# Antibody Fv edits against a DUF6455 protein from Stappia albiluteola

The target, a DUF6455 domain-containing protein or one domain of it: MDRMSEKASLMGRMITTVGAIDHIPTSQSGDGQLRRAATRCMGCGKPGECAEWLEEHQAGADHAPGFCPNGALFDEWKTAG

The starting Fv: VH: EVQLVESGGGLVQPGGSLRLSCAASEFTFSKKTMSWVRQAPGKGLEWVSVIYIKGQTRYADSVKGRFTISRDNSKNTLYLQMNSLRAEDTGVYYCARVSRGSLDYWGQGTLVTVSS VL: DIQMTQSPSSLSASVGDRVTITCQASQDIFLFLNWYQQKPGKAPKLLIFDASFLETGVPSRFSASGSGTDFTFTISSLQPEDIATYYCHQSKSRLWTFGQGTRLEIK

Folding the sequences together gives this model.
């Protein structure tokens, strides 16, 4: 499986797991933020840790794990809306 | 190879109770989310319930308050306690393993018939 | 609840045909759409997860794509053993739902 496709799937699972999926801004600014989040995931060296964390938190979580480069962004989405 | 074997199905009257079991083997049961899915005769699949690794549960609205999913990790067994059974609960009940939101292994199912 | 609508409900095709089944979600489900095959009298089997990823051991004639609300499942060259009912399944929400199924028969 392609590493880019894997990271896109993991990012989507993370956004959903932390409760941010319905808080993504619906503007052009939100589209830009989502594209930058994907870029951060492509540079993330921890896809295995991400996948394991997601398996353990399928019921949900308040925050992304500390290694996630998008944790602050997801928190910002949840408080801005 | 992952194996999931359901048991405990049978004929029961409306209002009755039944407990299904699913014996799991060939994987680390305690590290996997597990689910029940049912299928009425001649109909499609209907998700019933899920139990997560840390013990949280979710239920379809049609069974909430009547069914209880549970697990015993020391026995590698998933359970579904079904109370206040109705005719519309009739169907084949599948035990399934969850991986990243998909149901990657299924048992062969156990038939529950709710009929007077 | 997120409703999943499959099209068509049934179809007949010849061996070697390209077969396409669609699934539409009532809300944006991102990539969290899975496809299952259920042969008559058997349990369902996972074919594709997260919109496009083939499960281990699934033949390469099976593929899928889509995101958001519109998803497509394809068999590039239908084989006799592909007679089955096919289901889509969303796992975006905490209340999982399946499409109503598509029954595939060989002419």
């Amino acid at each position: 499986m392609d590493r880019m496709s894997e990271k896109a799937s993991l990012m989507g699972r993370m956004i959903t797991t932390v409760g941010a999926i319905d808080h993504i801004p619906t503007s052009q600014s939100g589209d830009g933020q989502l594209r930058r989040a994907a870029t951060r995931c492509m540079g993330c060296g921890k896809p295995g840790e991400c996948a394991e964390w997601l398996e353990e938190h399928q019921a949900g979580a308040d925050h992304a794990p500390g290694f996630c480069p998008n944790g602050a962004l997801f928190d910002e989405w949840k408080t801005a809306g | 190879e992952v194996q999931l074997v359901e048991s405990g199905g049978g004929l029961v009257q409306p209002g009755g109770s039944l407990r299904l079991s699913c014996a799991a083997s060939e994987f680390t049961f305690s590290k996997k989310t597990m689910s029940w899915v049912r299928q009425a005769p001649g109909k499609g699949l209907e998700w019933v319930s899920v139990i997560y690794i840390k013990g949280q549960t979710r239920y379809a609205d049609s069974v909430k308050g009547r069914f209880t999913i549970s697990r015993d990790n020391s026995k590698n067994t998933l359970y579904l306690q079904m109370n206040s059974l109705r005719a519309e609960d009739t169907g084949v009940y599948y035990c399934a393993r969850v991986s990243r939101g998909s149901l990657d292994y299924w048992g062969q199912g156990t038939l529950v018939t709710v009929s007077s | 609840d997120i409703q999943m609508t499959q099209s068509p409900s049934s179809l007949s095709a010849s061996v070697g045909d390209r077969v396409t089944i669609t699934c539409q979600a009532s809300q944006d489900i991102f990539l969290f759409l899975n496809w299952y095959q259920q042969k008559p009298g058997k349990a369902p089997k996972l074919l594709i997860f997260d919109a496009s990823f083939l499960e281990t051991g699934v033949p390469s004639r099976f593929s899928a794509s889509g995101s958001g609300t519109d998803f497509t499942f394809t068999i590039s060259s239908l084989q006799p053993e592909d007679i089955a009912t096919y289901y889509c399944h969303q796992s975006k929400s905490r209340l999982w739902t399946f499409g109503q199924g598509t029954r595939l028969e060989i002419k």

The site combined a helical stretch from target S5 to T16, nearby loop residues M1, I21 and D22, and a patch from E55 to A59. VL mainly faced the helix and its neighbouring loops, VH faced the patch, and CDR-H3 reached both. Numbering is sequential along each chain. All structures and outcomes here come from a prediction model and may not reflect real binding.

Each variant was made from the baseline, the best design so far, and compared with it.

## VH S99R/G101L

Both edits lay in CDR-H3, where S99 grazed target E55 and G101 grazed target R13 and Q58. The variant ranked higher and became the baseline.

L101 packed against R13 and Q58, plausibly filling space that glycine had left empty, while R99 remained marginal at E55. VH R100 traded its backbone hydrogen bond to R13 for side-chain packing, and VL F32 reached target T16.

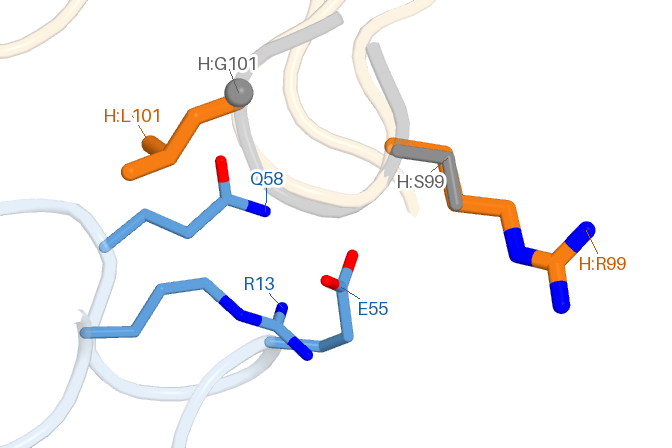
VH S99R/G101L beside target R13, E55 and Q58, with old side chains gray, new ones orange and target residues blue. Here and below, any dashes link polar atoms that lie close in one sampled model; only those that persist from model to model count as bonds in the text.

## VH V98Y and VL F53T

VH V98 in CDR-H3 lightly touched target E55 and Q58, and VL F53 in CDR-L2 rested on target M1 and S5. Predicted affinity fell sharply.

No reliable pose emerged. Tyrosine may have crowded the base of CDR-H3, or threonine may have been too short and polar to cover M1.

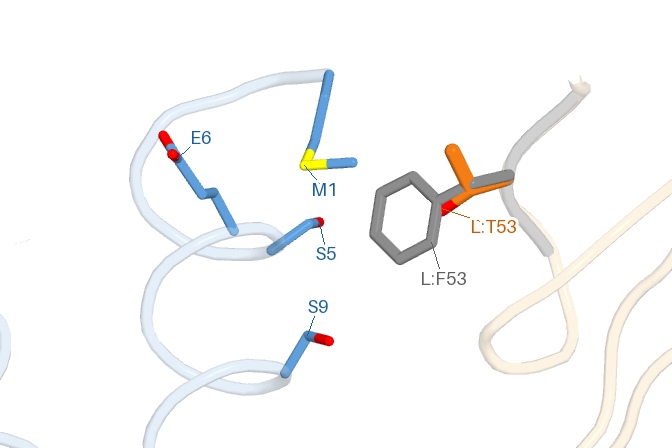
VL F53T, overlaid on the baseline pose, with target M1, S5, E6 and S9.

## VH R100Q and VL D50S

VH R100 lay against target R13 and made a backbone hydrogen bond to target E55. VL D50 in CDR-L2 hydrogen-bonded to target S9. The predicted effect was strongly negative.

The Fv could not be placed with confidence. Both edits removed a charge near R13, and serine could not offer the salt bridge D50 had made in the starting design.

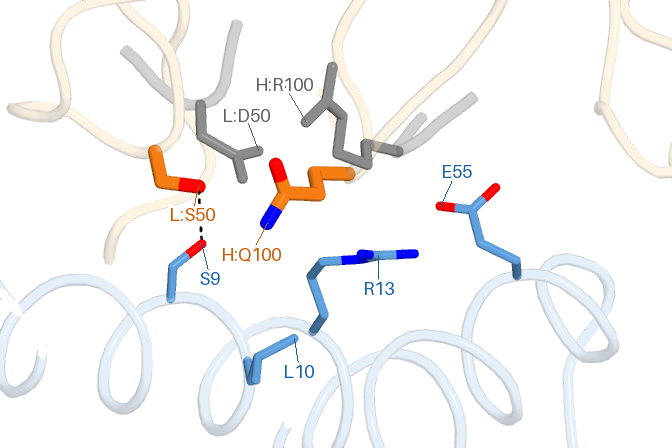
VH R100Q and VL D50S with target S9, L10, R13 and E55.

## VH Y52H/L101T

Y52 in CDR-H2 covered target Q58 and A59, while L101 met target R13 and Q58. This variant ranked far lower.

Its pose was uncertain. Smaller, more polar side chains at both positions probably weakened the packing around Q58.

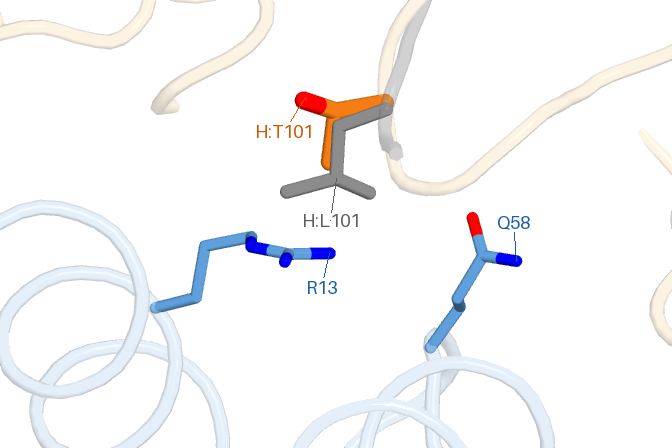
VH L101T, overlaid on the baseline pose, with target R13 and Q58.

## VH L101R and VL F30Y

VH L101 sat against target R13 and Q58, and VL F30 in CDR-L1 against target I21. Predicted affinity was essentially unchanged, so the baseline stayed.

R101 instead lay on target T16 and hydrogen-bonded to T17. Y30 kept I21 and added hydrogen bonds to its backbone and to target D22, while VL F53 reached target S9. The new polar bonds may only have repaid the cost of displacing water and losing leucine's contacts.

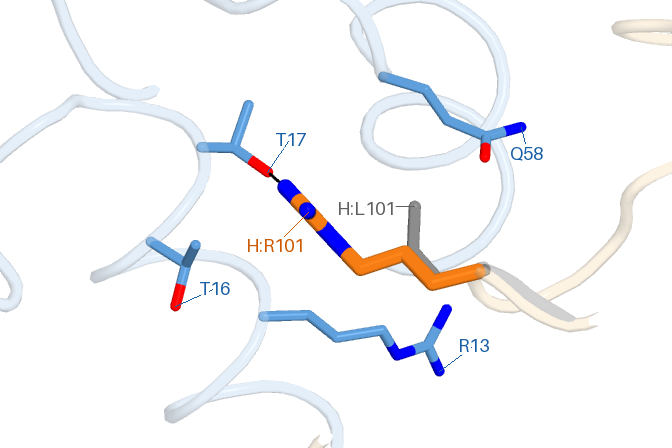
VH L101R with target R13, T16, T17 and Q58.

## VL F32Y/D50P

F32 in CDR-L1 lay across target G12, R13 and T16, and D50 hydrogen-bonded to target S9. A steep fall in predicted affinity followed.

The model found no dependable pose. Proline removed the carboxylate and could have distorted CDR-L2, while tyrosine added bulk close to the helix.

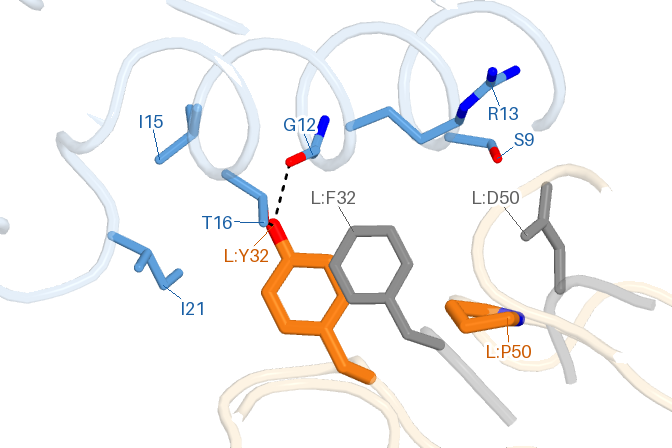
VL F32Y/D50P with target S9, G12, R13, I15, T16 and I21.

## VH T57I and VL F32T

VH T57 in CDR-H2 had no consistent target contact, whereas VL F32 covered target G12, R13 and T16. The predicted effect was positive, and both edits entered the baseline.

I57 still made no steady contact, and T32 only brushed T16. However, VL F30 now reached G12, and VL D50 packed against R13 and formed a salt bridge with it. Removing the ring may have let these neighbours settle closer, although a contribution from I57 could not be excluded.

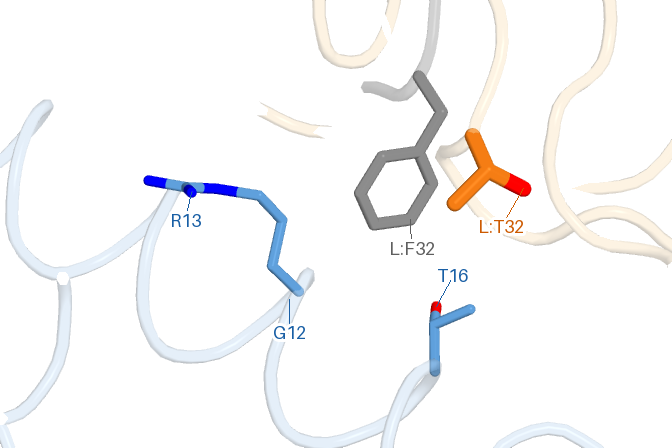
VL F32T with target G12, R13 and T16.

## VH Y52M/I53R

In CDR-H2, Y52 lay over target Q58 and A59, and I53 skimmed target E55 and E56. The pair ranked far below the baseline.

No convincing complex was predicted. Arginine might seem suited to the glutamates, but it could have disturbed the loop, and methionine lacked tyrosine's flat packing surface.

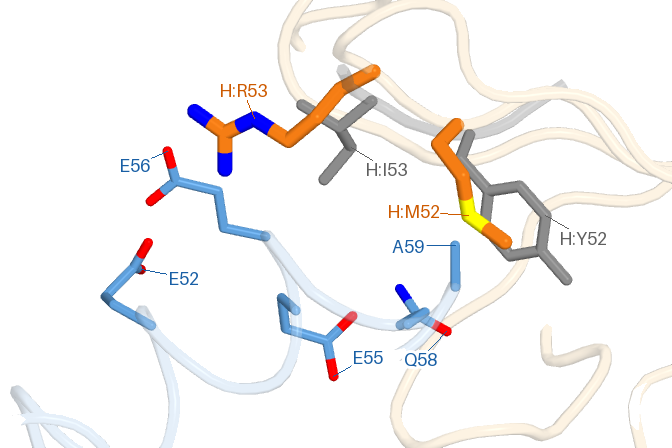
VH Y52M/I53R with target E52, E55, E56, Q58 and A59.

## VH T33E and VL D28S

VH T33 in CDR-H1 made slight contact with target E55 and Q58, while VL D28 in CDR-L1 had no steady partner. Predicted affinity dropped heavily.

The pose became unreliable. T33E seemed the likelier cause, since it replaced a compact residue with a longer, negative one beside E55.

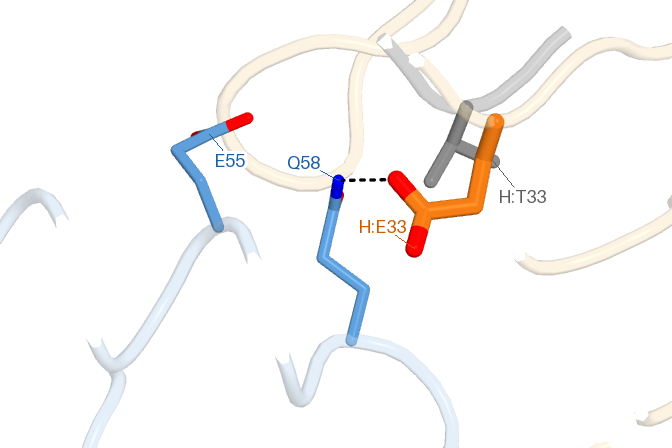
VH T33E with target E55 and Q58.

## VL F30L/L54K/R94K

F30 nestled against target G12, I15 and I21. Neither L54 in CDR-L2 nor R94 in CDR-L3 regularly touched the target. The variant ranked about level and was not kept.

L30 preserved the same contacts, and both lysines stayed out of the interface. This patch apparently accepted a hydrophobic side chain without a ring.

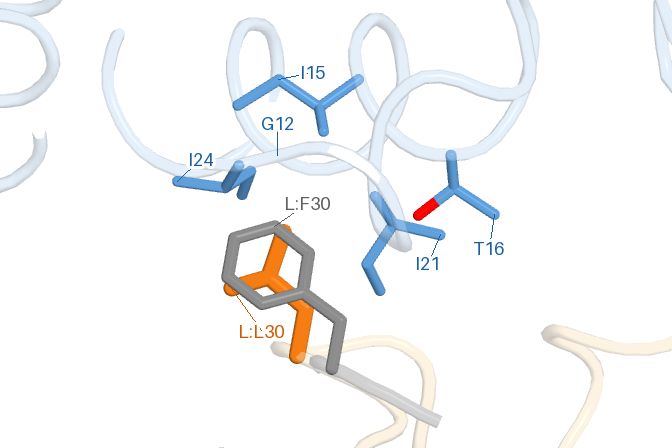
VL F30L with target G12, I15, T16, I21 and I24.

## VH T33P and VL D50I

VH T33 bordered target E55 and Q58. VL D50 hydrogen-bonded to target S9 and held target R13 through packing and a salt bridge. Together the edits had a large negative predicted effect.

The model could not settle on a pose. Isoleucine could supply neither polar interaction, and proline may have strained CDR-H1.

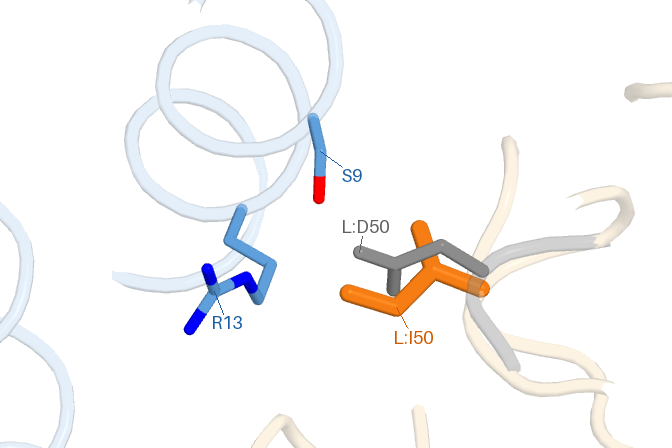
VL D50I, overlaid on the baseline pose, with target S9 and R13.

## VH T33R and VL T32R

Both threonines made only light contact, VH T33 with target E55 and Q58, and VL T32 with target T16. The ranking fell a long way.

No trustworthy pose remained. Arginine may have been too large for either position, and at VL 32 it also brought positive charge near target R13.

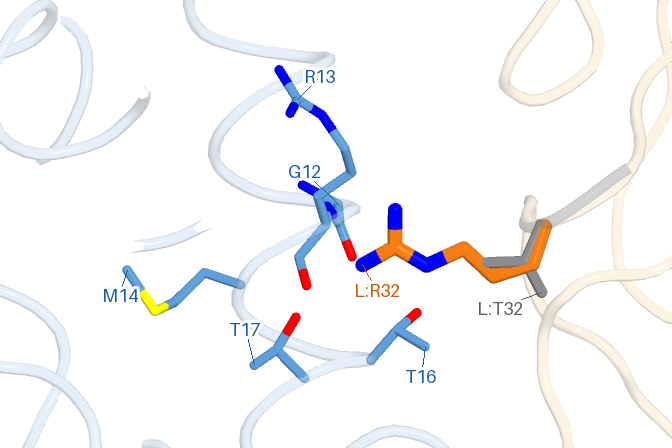
VL T32R, overlaid on the baseline pose, with target G12, R13, M14, T16 and T17.

## VH R99E/L101W

R99 grazed target E55 and Q58, and L101 leaned on Q58. Predicted affinity fell.

W101 spread across target R13, T16, T17 and Q58 and hydrogen-bonded to the Q58 backbone. However, E99 sat close to the like-charged E55, and VL D50 lost its packing on R13. Repulsion or crowding probably outweighed the broader contact.

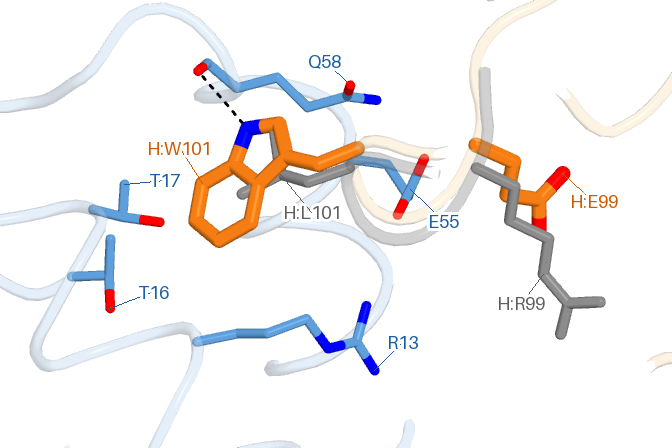
VH R99E/L101W with target R13, T16, T17, E55 and Q58.

## VH T33A and VL F30S/F53Y

VH T33 lightly met target E55 and Q58. VL F30 covered target G12, I15 and I21, and VL F53 covered target M1, S5 and S9. The variant ranked much lower.

A33 only brushed Q58, S30 lost steady contact, and Y53 retained only M1. VH L101 gained a backbone hydrogen bond to Q58, but VL D50 lost its packing and salt bridge with target R13. Losing that bridge and the hydrophobic cover at VL 30 could account for much of the fall.

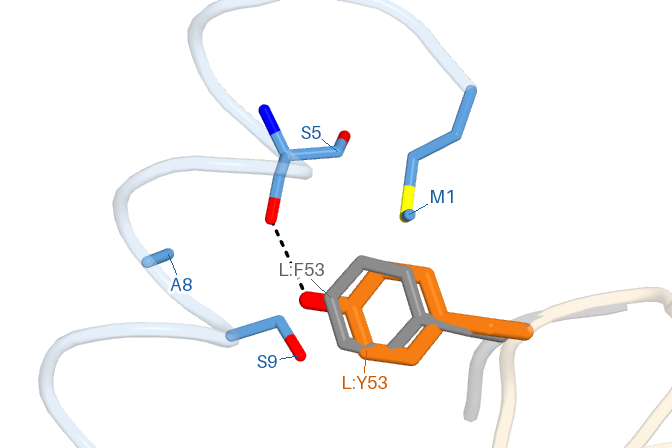
VL F53Y with target M1, S5, A8 and S9.

## VL F30L/L31I/F53L

F30 lay on target G12, I15 and I21, its neighbour L31 had no steady contact, and F53 lay on target M1, S5 and S9. Predicted affinity rose, making this the new baseline.

L30 kept its patch, I31 packed against S9 and G12, and L53 retained M1. VL D50 gained packing on S9, and VL K92 on target T16. Since F30L had appeared in a neutral variant, the gain more likely came from I31, L53 or the combination, perhaps through a closer fit to the helix.

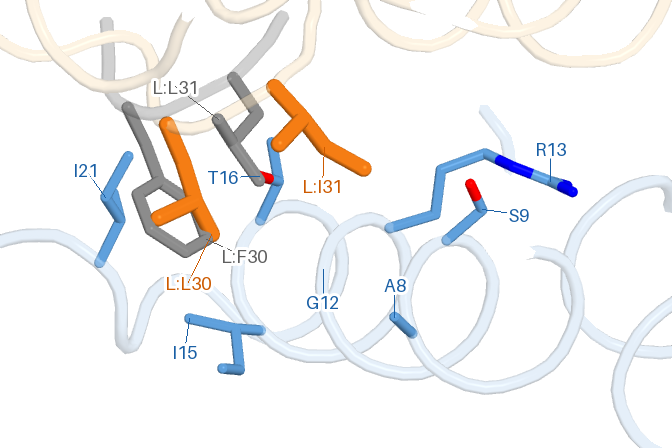
VL F30L/L31I with target A8, S9, G12, R13, I15, T16 and I21.

## VL S52I/L54K

Neither of these CDR-L2 residues consistently touched the target. The predicted effect was negligible, and the baseline stood.

The replacements made no steady contact either, which probably explained the indifference.

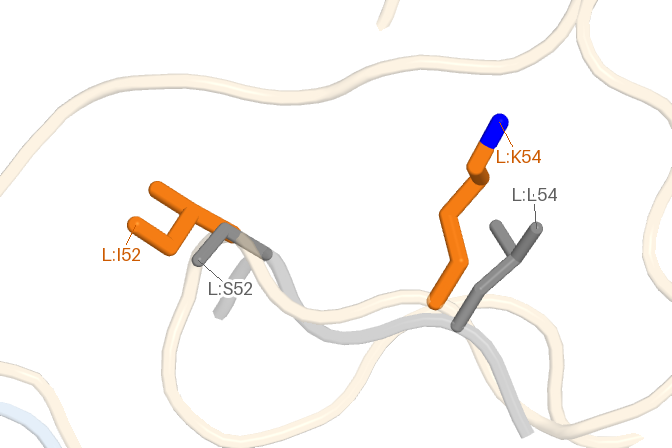
VL S52I/L54K, with no target residue close enough to be drawn.

## VH I53T and VL I29T

VH I53 skimmed target E55 and E56, and VL I29 in CDR-L1 skimmed target I21. The variant ranked lower and was set aside.

T53 brushed only E56, T29 still grazed I21, and VH K54 lost its packing on E56. The isoleucines may have supported their loops more than they contacted the target.

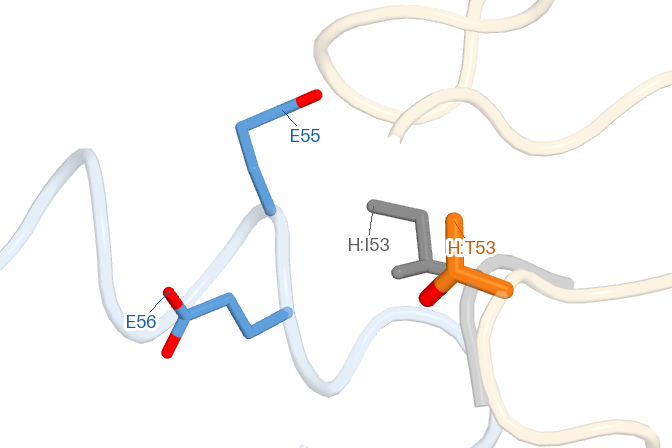
VH I53T with target E55 and E56.

## The best design

The best design carried VH T57I/S99R/G101L and VL F30L/L31I/F32T/F53L. It ranked far higher than the start, with a confidently predicted interface.

Its sequence: VH: EVQLVESGGGLVQPGGSLRLSCAASEFTFSKKTMSWVRQAPGKGLEWVSVIYIKGQIRYADSVKGRFTISRDNSKNTLYLQMNSLRAEDTGVYYCARVRRLSLDYWGQGTLVTVSS VL: DIQMTQSPSSLSASVGDRVTITCQASQDILITLNWYQQKPGKAPKLLIFDASLLETGVPSRFSASGSGTDFTFTISSLQPEDIATYYCHQSKSRLWTFGQGTRLEIK

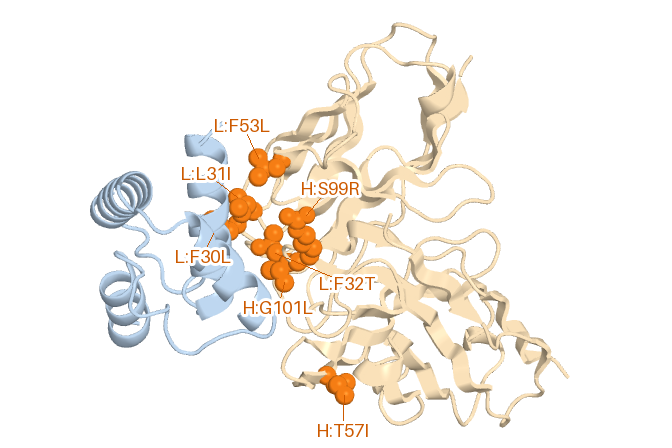
The final complex, with the target pale blue, the Fv pale orange and side chains that differ from the start as orange spheres.

## What the target wants

Along the target helix, the predictions favor compact hydrophobic side chains: VL L30 on G12, I15 and I21, VL I31 on S9 and G12, and VL L53 on M1. They also favor a small residue at VL 32, where threonine hydrogen-bonded to target T16 in the final model. Complementary charges completed this face, with VL D50 pairing with target R13 and VL K92 with target D22.

Around target Q58, the predictions favor VH T33 for its hydrogen bond, with aromatic VH Y52 and aliphatic VH L101 for packing. VH K54 hydrogen-bonded to target H57, VH Q56 covered A59, and VH R100 linked R13 with E55.

Every variant replacing VH T33, VH Y52 or VL D50 ranked far lower, so these look best preserved. Other changes to avoid are acidic residues beside target E55, added bulk at VL 32 and small polar residues at VL 30 or 53. Because edits always came in groups, these preferences remain inferences.